The target is spectrin beta from Plagiorchiida, possibly a single domain of the protein.

Target sequence: MQGLVATTDQPRTLTEAKNLLDEHAKWKTELESKREEFAQLIEYGRCITAGETDTHYAELDQRLDRLESGWTELVQIWLHCQRMLEENVVEQEVEQLEKILENQASQLVDCELLVSVGGFPCATV

Starting minibinder: MKKRKGGKESKRERRFREAKRMIKRFQKIMIKFILRLAAKLPVLDEEVTEALMRFLKETIEELEKN

This is the structural model for those sequences.
């Protein structure tokens, strides 16, 4: 069950995982720039509707409400995606380190085995 | 218009139309971000994918409405 979700389009290497994270992170500057523009729009719109009871102004307020809720959700999804990409990089880093350590441990065991037997074990047959 | 509502048509009404235009422009920006996030679908849960598609649909509908 878990392997099914983990293997679909997940990055397979540390390089791929870092590239995806880097590309996602580059959007942060653009997102922050639009957040400022968005805040100015909301302030401007609320100033226009302040104290107004006409149906048209009430509709504008409702659109501003939905836009604000939508922006908030969009930012939360972006953050969620960044956390998932960061977790995948960590998973790939751990996996790579485990391979390095296994290789080093195997080399040390081979060295110790050769020293211990003094060469060939033909006398011990 | 007896007070020449057209003459004032005025700072309030002009600003109202400006706000609607700015909302539409921002909705287009949001659609672009939604599509970028949707390109990350394999990293996101199916539940988040469904939320993105709902947001996309709602945003397009609001854009066409006004």
């Amino acid at each position: 069950m878990q392997g099914l979700v983990a293997t679909t389009d997940q990055p397979r290497t540390l390089t791929e995982a870092k590239n995806l994270l880097d590309e996602h992170a580059k959007w942060k500057t653009e997102l922050e720039s639009k957040r400022e523009e968005f805040a100015q729009l909301i302030e401007y719109g609320r100033c226009i509707t302040a104290g107004e009871t006409d149906t048209h102004y009430a509709e504008l307020d409702q659109r501003l409400d939905r836009l604000e809720s939508g922006w908030t959700e969009l930012v939360q999804i972006w953050l969620h995606c960044q956390r998932m990409l960061e977790e995948n990089v960590v998973e790939q880093e751990v996996e790579q380190l485990e391979k390095i350590l296994e290789n080093q441990a195997s080399q040390l065991v081979d060295c110790e085995l050769l020293v211990s037997v003094g060469g060939f074990p033909c006398a011990t047959v | 218009m007896k007070k020449r509502k057209g003459g004032k048509e005025s700072k309030r009404e002009r600003r109202f139309r400006e706000a609607k235009r700015m909302i539409k422009r921002f909705q287009k920006i949001m659609i672009k971000f939604i599509l970028r996030l949707a390109a990350k679908l394999p990293v996101l849960d199916e539940e988040v994918t469904e939320a993105l598609m709902r947001f996309l649909k709602e945003t397009i509908e609001e854009l066409e409405k006004n």

Every structure and binding effect described here comes from computation, not from measurement.

## Variant 1

Following mutation of A to S at position 19, R to Y at 25 and E to M at 62, the binder is predicted to bind more weakly than the starting design, our first template. S19 trades the target's Y44 for its L60. The other two mutations remove salt bridges to the target's E37 and R66, a plausible cost.

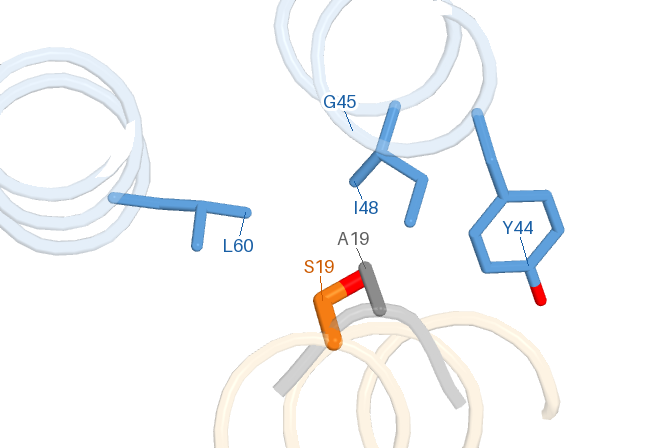
A to S at position 19 beside target Y44, G45, I48 and L60, with the old side chain gray, the new one orange and the target blue. Each close-up shows one of several predicted models, with close polar atoms joined by dashes; the discussion ignores those that don't recur across predictions.

## Variant 2

The binder is changed from R to E at position 15 and L to S at 37, and predicted binding suffers. E15 keeps the target's I48 but loses its Y44. L37 lies against the target's W27, I77 and W78, whereas the small, polar serine only grazes W27, probably leaving this hydrophobic patch poorly covered.

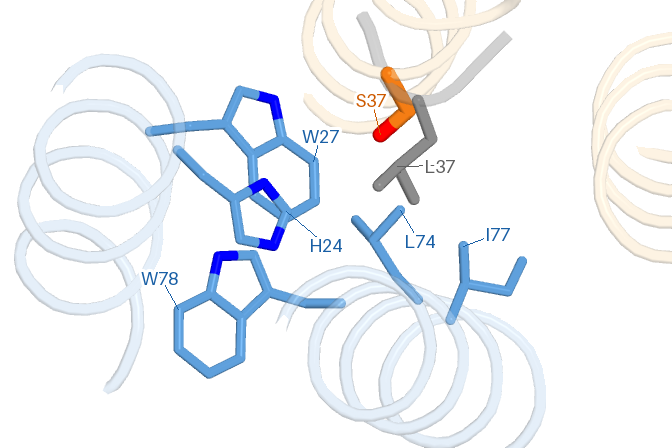
L to S at position 37, with target W27, I77 and W78.

## Variant 3

With R to S at position 12, F to Y at 26, F to W at 33 and N to Y at 66, the prediction falls below the template. S12 cannot keep the salt bridge to the target's E52. Y26 gains a hydrogen bond to the target's E37, but both enlarged rings lose its W71, so extra size may fit poorly here. Y66 makes no lasting contact.

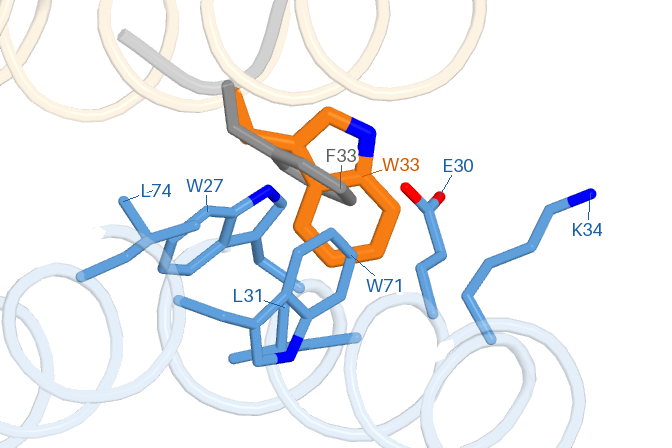
F to W at position 33, with target W27, L31, W71 and L74.

## Variant 4

After E to V at position 18, M to L at 22 and V to F at 43, the binder is expected to bind more strongly and becomes the template. V43 hardly reaches the target, while phenylalanine packs against its Q10, P11, L20 and L85. This added surface is the likeliest gain, since V18 gives up a hydrogen bond to the target's Y44 and L22 loses packing there, though no mutation is tested alone.

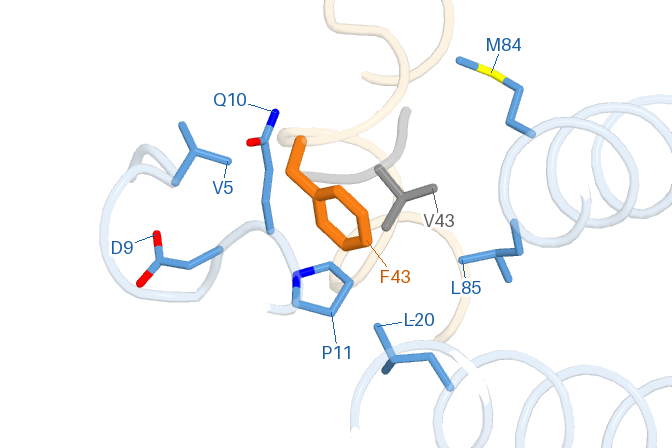
V to F at position 43, with target Q10, P11, L20 and L85.

## Variant 5

This variant carries F to T at position 26, E to Y at 46, L to F at 52 and E to P at 62. A large impairment of binding is predicted. F26 fills a site lined by the target's F38, L41, L67 and W71, of which threonine reaches only F38. P62 loses the salt bridge to the target's R66 and may also disturb the binder's second helix. Contacts at binder positions 46 and 52 are unchanged.

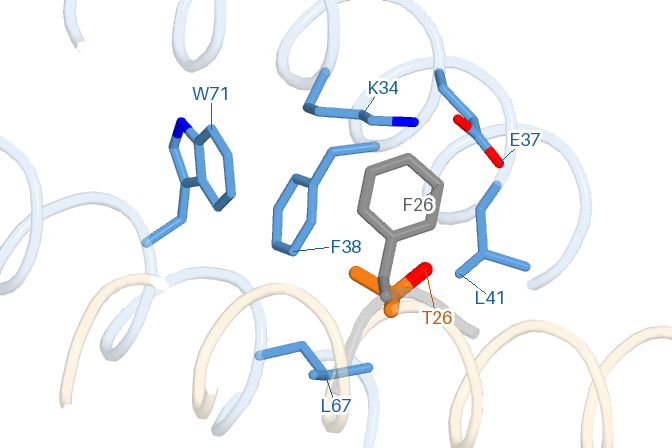
F to T at position 26, with target F38, L41, L67 and W71.

## Variant 6

Modelling R to N at position 15 and A to K at 39 places the binder about level with the template, which stays. N15 retains the target's I48 and releases its Y44, while position 39 has little contact before or after. E15 made the same trade in variant 2, so that setback may owe more to S37 or to the added negative charge.

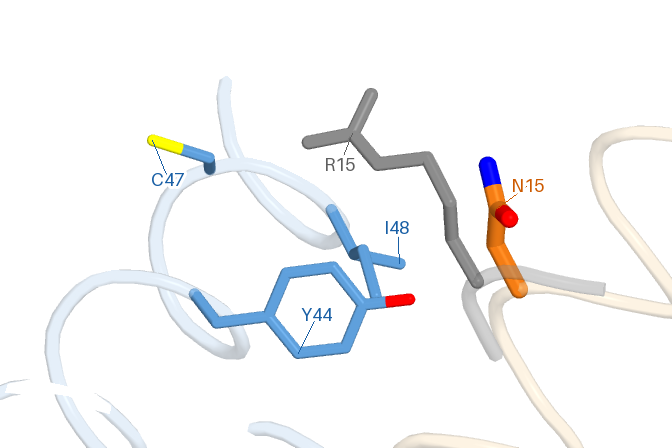
R to N at position 15, with target Y44, C47 and I48.

## Variant 7

Following V to R at position 18, F to M at 33, K to L at 40 and L to F at 44, predicted binding is weaker. M33 keeps the target's W27, L31 and L74 but loses its E30, and a flexible chain may fill this site less well than a ring. On the target, R18 still touches Y44, L40 picks up L20, and F44 moves from C81 to M84 and L85.

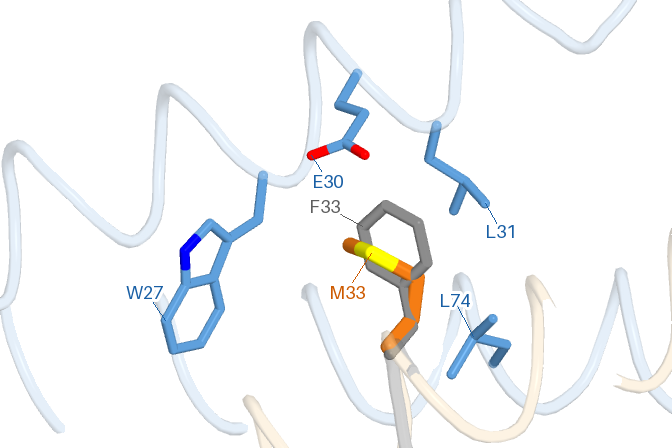
F to M at position 33, with target W27, E30, L31 and L74.

## Variant 8

The mutations are L to E at position 22, F to E at 26, M to L at 30 and D to P at 45. Computed binding drops sharply. E22 and E26 both put negative charge against the target's hydrophobic L41. E26 also loses the target's F38 and W71 and sits near its like-charged E37. These penalties probably outweigh new packing by L30 on the target's W71 and L74, and by P45 on its H80 and M84.

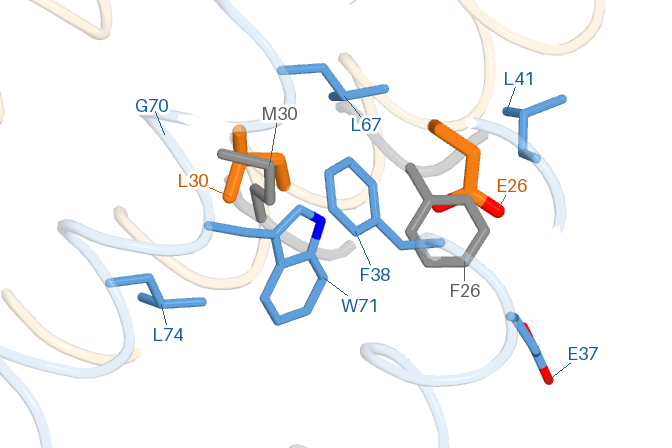
F to E at position 26 and M to L at 30, with target E37, F38, L41, W71 and L74.

## Variant 9

Prediction puts K to L at position 40 with V to R at 48 above the template, and both are carried forward. Lysine only skims the target, whereas L40 settles against its L20, H24, C81 and L85, a largely nonpolar patch. R48 is a less obvious help, losing the target's I77 and approaching its positive R83. L40 also appears in variant 7, where its companions may mask a benefit.

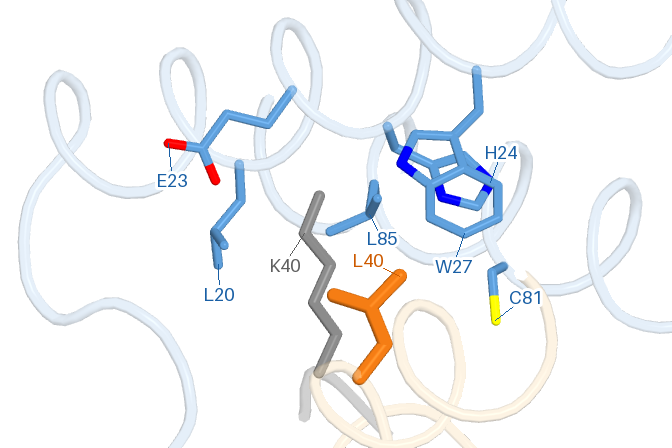
K to L at position 40, with target L20, H24, C81 and L85.

## Variant 10

With K to V at position 20, F to M at 33 and R to V at 36, the binder is predicted to bind far more weakly. M33 loses the target's W27, K34 and W71, again suggesting that a ring suits this site. V36 forfeits the salt bridge to the target's E30. V20 removes a like charge near the target's R63, but any relief is not enough.

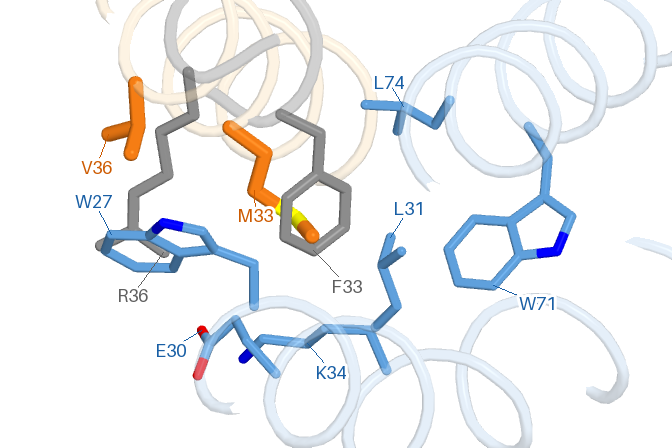
F to M at position 33 and R to V at 36, with target W27, E30, K34 and W71.

## Variant 11

Here the binder goes from L to R at position 40, P to A at 42, L to Y at 52 and L to V at 63. Impaired binding is expected. R40 forms a salt bridge with the target's E23 and a hydrogen bond with its H24, but leaves its L20 and C81, so polar contacts may be a poor exchange for nonpolar packing. Y52 packs against the target's E73 and I77, while A42 and V63 lose touch with the target.

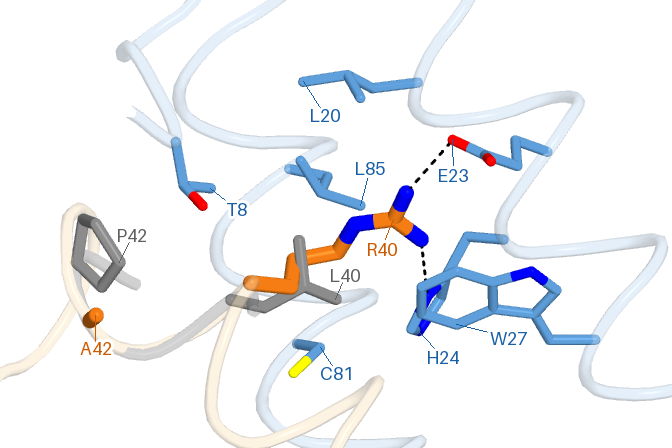
L to R at position 40 and P to A at 42, with target L20, E23, H24 and C81.

## Variant 12

Modelling ranks F to Y at position 16, A to L at 19, F to Y at 33 and D to P at 45 above the template, making this variant the new one. Alanine touches only the target's Y44, while L19 also reaches its G45, I48 and L60. Y33 keeps the ring's packing, adds the target's L74 and hydrogen-bonds to its E30. Both are plausible sources of the gain, since Y16 keeps the same partners and P45 has no stable contact.

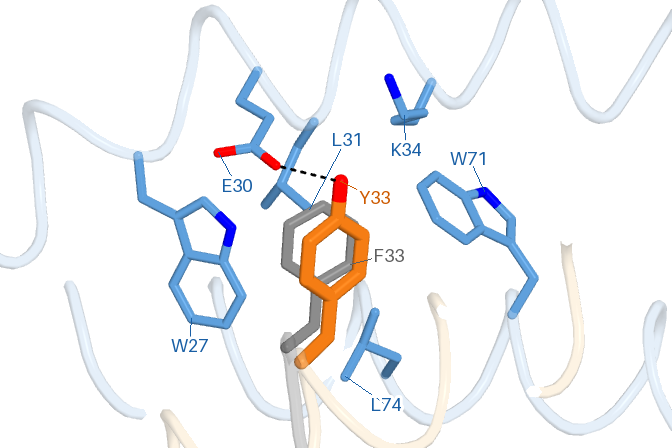
F to Y at position 33, with target W27, E30, W71 and L74.

## Variant 13

Following V to E at position 18, I to M at 23 and T to V at 59, modelled binding is much weaker. E18 regains its hydrogen bond to the target's Y44, M23 keeps the target's L60, R63 and L64, and position 59 stays out of contact. These contacts do not explain the drop, although the binder's F26 and Q27 both lose the target's L67.

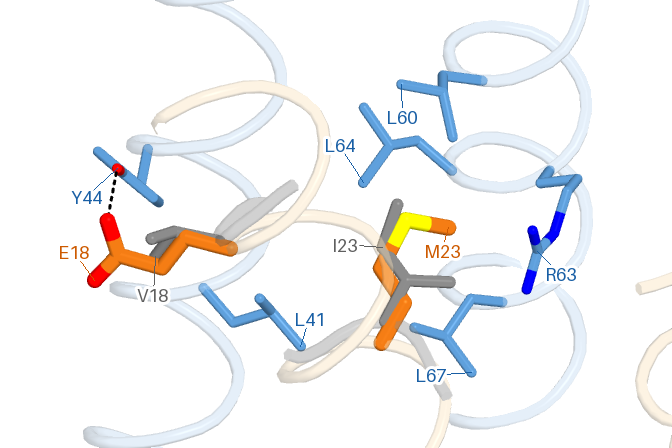
I to M at position 23 and V to E at 18, with target Y44, L60, R63 and L64.

## Variant 14

The binder is changed from M to L at position 1, R to M at 12, K to F at 20 and L to R at 52. The predicted result is severe impairment, with a shifted pose. M12 loses salt bridges to the target's E52 and D54, and F20 scarcely meets the target. R52 pairs with the target's E73 but leaves its L74, and L1 touches its H56. Lost anchoring at binder position 12 may contribute, but the shift makes causes hard to separate.

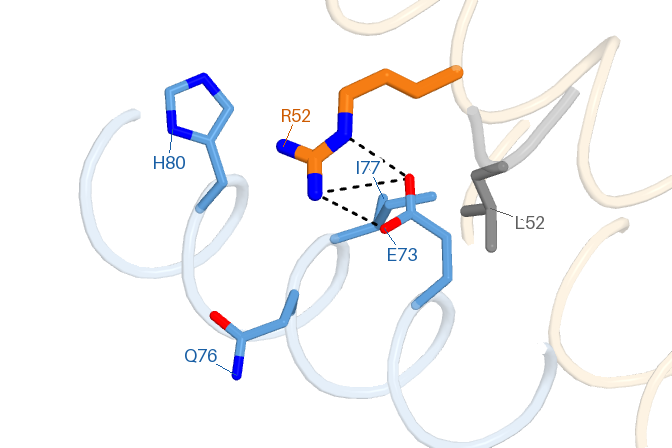
L to R at position 52, with the old binder laid onto the new pose, beside target E73 and I77.

## Variant 15

Taken as a pair, V to E at position 18 and I to M at 23 are predicted to fall below the template. E18 again hydrogen-bonds to the target's Y44, and M23 exchanges the target's L60 for its L41. The binder's F26 again loses the target's L67, hinting at disturbed packing. The drop is smaller than in variant 13, so V59 seems to add a cost there that its contacts cannot explain.

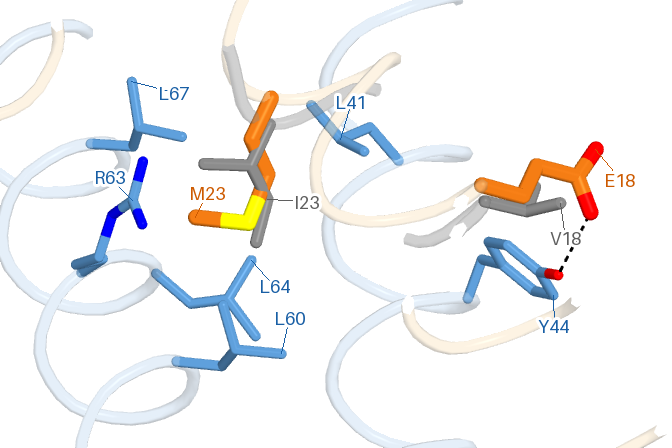
I to M at position 23 and V to E at 18, with target L41, Y44, L60 and L67.

## Variant 16

After R to K at position 36 and L to K at 37, the binder is expected to bind more weakly. K36 keeps the charge but loses the salt bridge to the target's E30, as the binder's Y33 loses its hydrogen bond there. K37 loses the target's I77. Like serine earlier, lysine seems a poor substitute for leucine on this nonpolar patch.

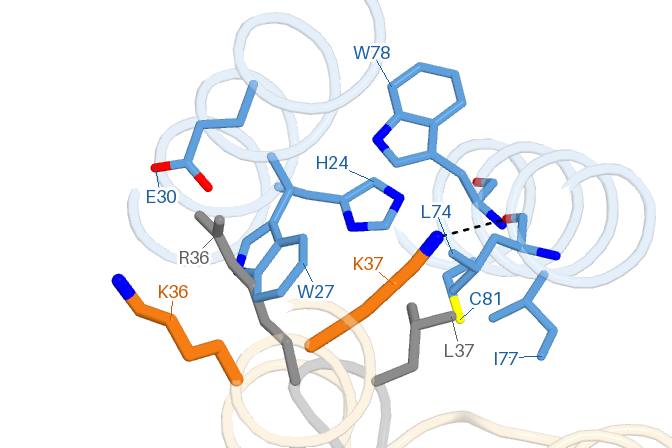
L to K at position 37 and R to K at 36, with target W27, E30 and I77.

## Variant 17

The binder is changed from L to R at position 35 and L to G at 41, with essentially no net effect on predicted binding, and the template stays. Neither position has much contact before or after. The binder's R36 trades its salt bridge to the target's E30 for a hydrogen bond to the backbone of E23, suggesting that this bridge is replaceable.

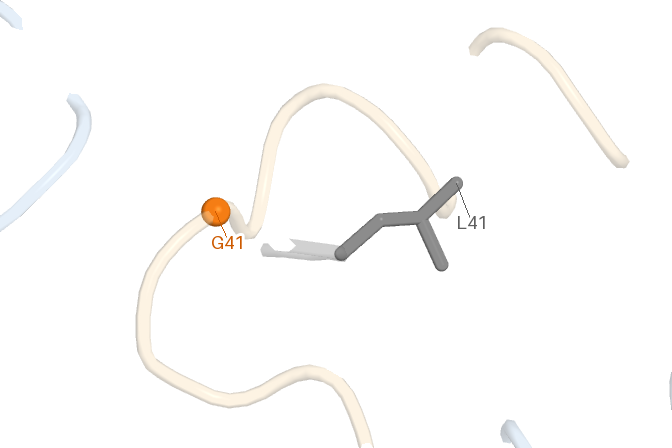
L to G at position 41, with the old binder laid onto the new pose and no target residue near enough to draw.

## What the predictions favor

The best design is variant 12, which also carries the mutations of variants 4 and 9. It has a confidently modelled interface and is predicted to bind far better than the start.

Final sequence: MKKRKGGKESKRERRYRVLKRLIKRFQKIMIKYILRLAALLPFLPEERTEALMRFLKETIEELEKN

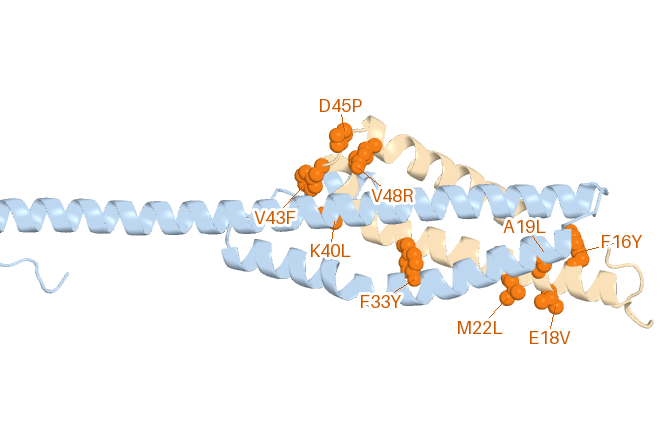
The final complex, with the target pale blue, the binder pale orange and side chains that differ from the start as orange spheres.

Because mutations come in groups, these preferences are inferences. The predictions favor a hydrophobic stripe along the binder's first helix, centered on two rings. Position 26 suits phenylalanine, against the target's F38, L41, L67 and W71. Position 33 suits phenylalanine or tyrosine, against the target's W27, L31 and W71, with tyrosine also bonding to E30.

Around these rings, the favored binder has L19 on the target's Y44 and I48, I23 on its L60 and L64, and L37 on its W27 and I77. Further along, the binder's L40 and F43 cover the target's patch around M84. Complementary charges complete the interface: binder R12 pairs with target E52 and D54, R25 with E37, R36 with E30, and E62 with R66. Binder positions 15, 35, 39 and 41 tolerate the changes in variants 6 and 17.

The predictions argue against small polar or charged side chains at binder positions 26 and 37, charge at 40, methionine or tryptophan at 33, and removing the charge at 12 or 62. A new hydrogen bond or salt bridge appears to be poor compensation for lost hydrophobic packing on this target.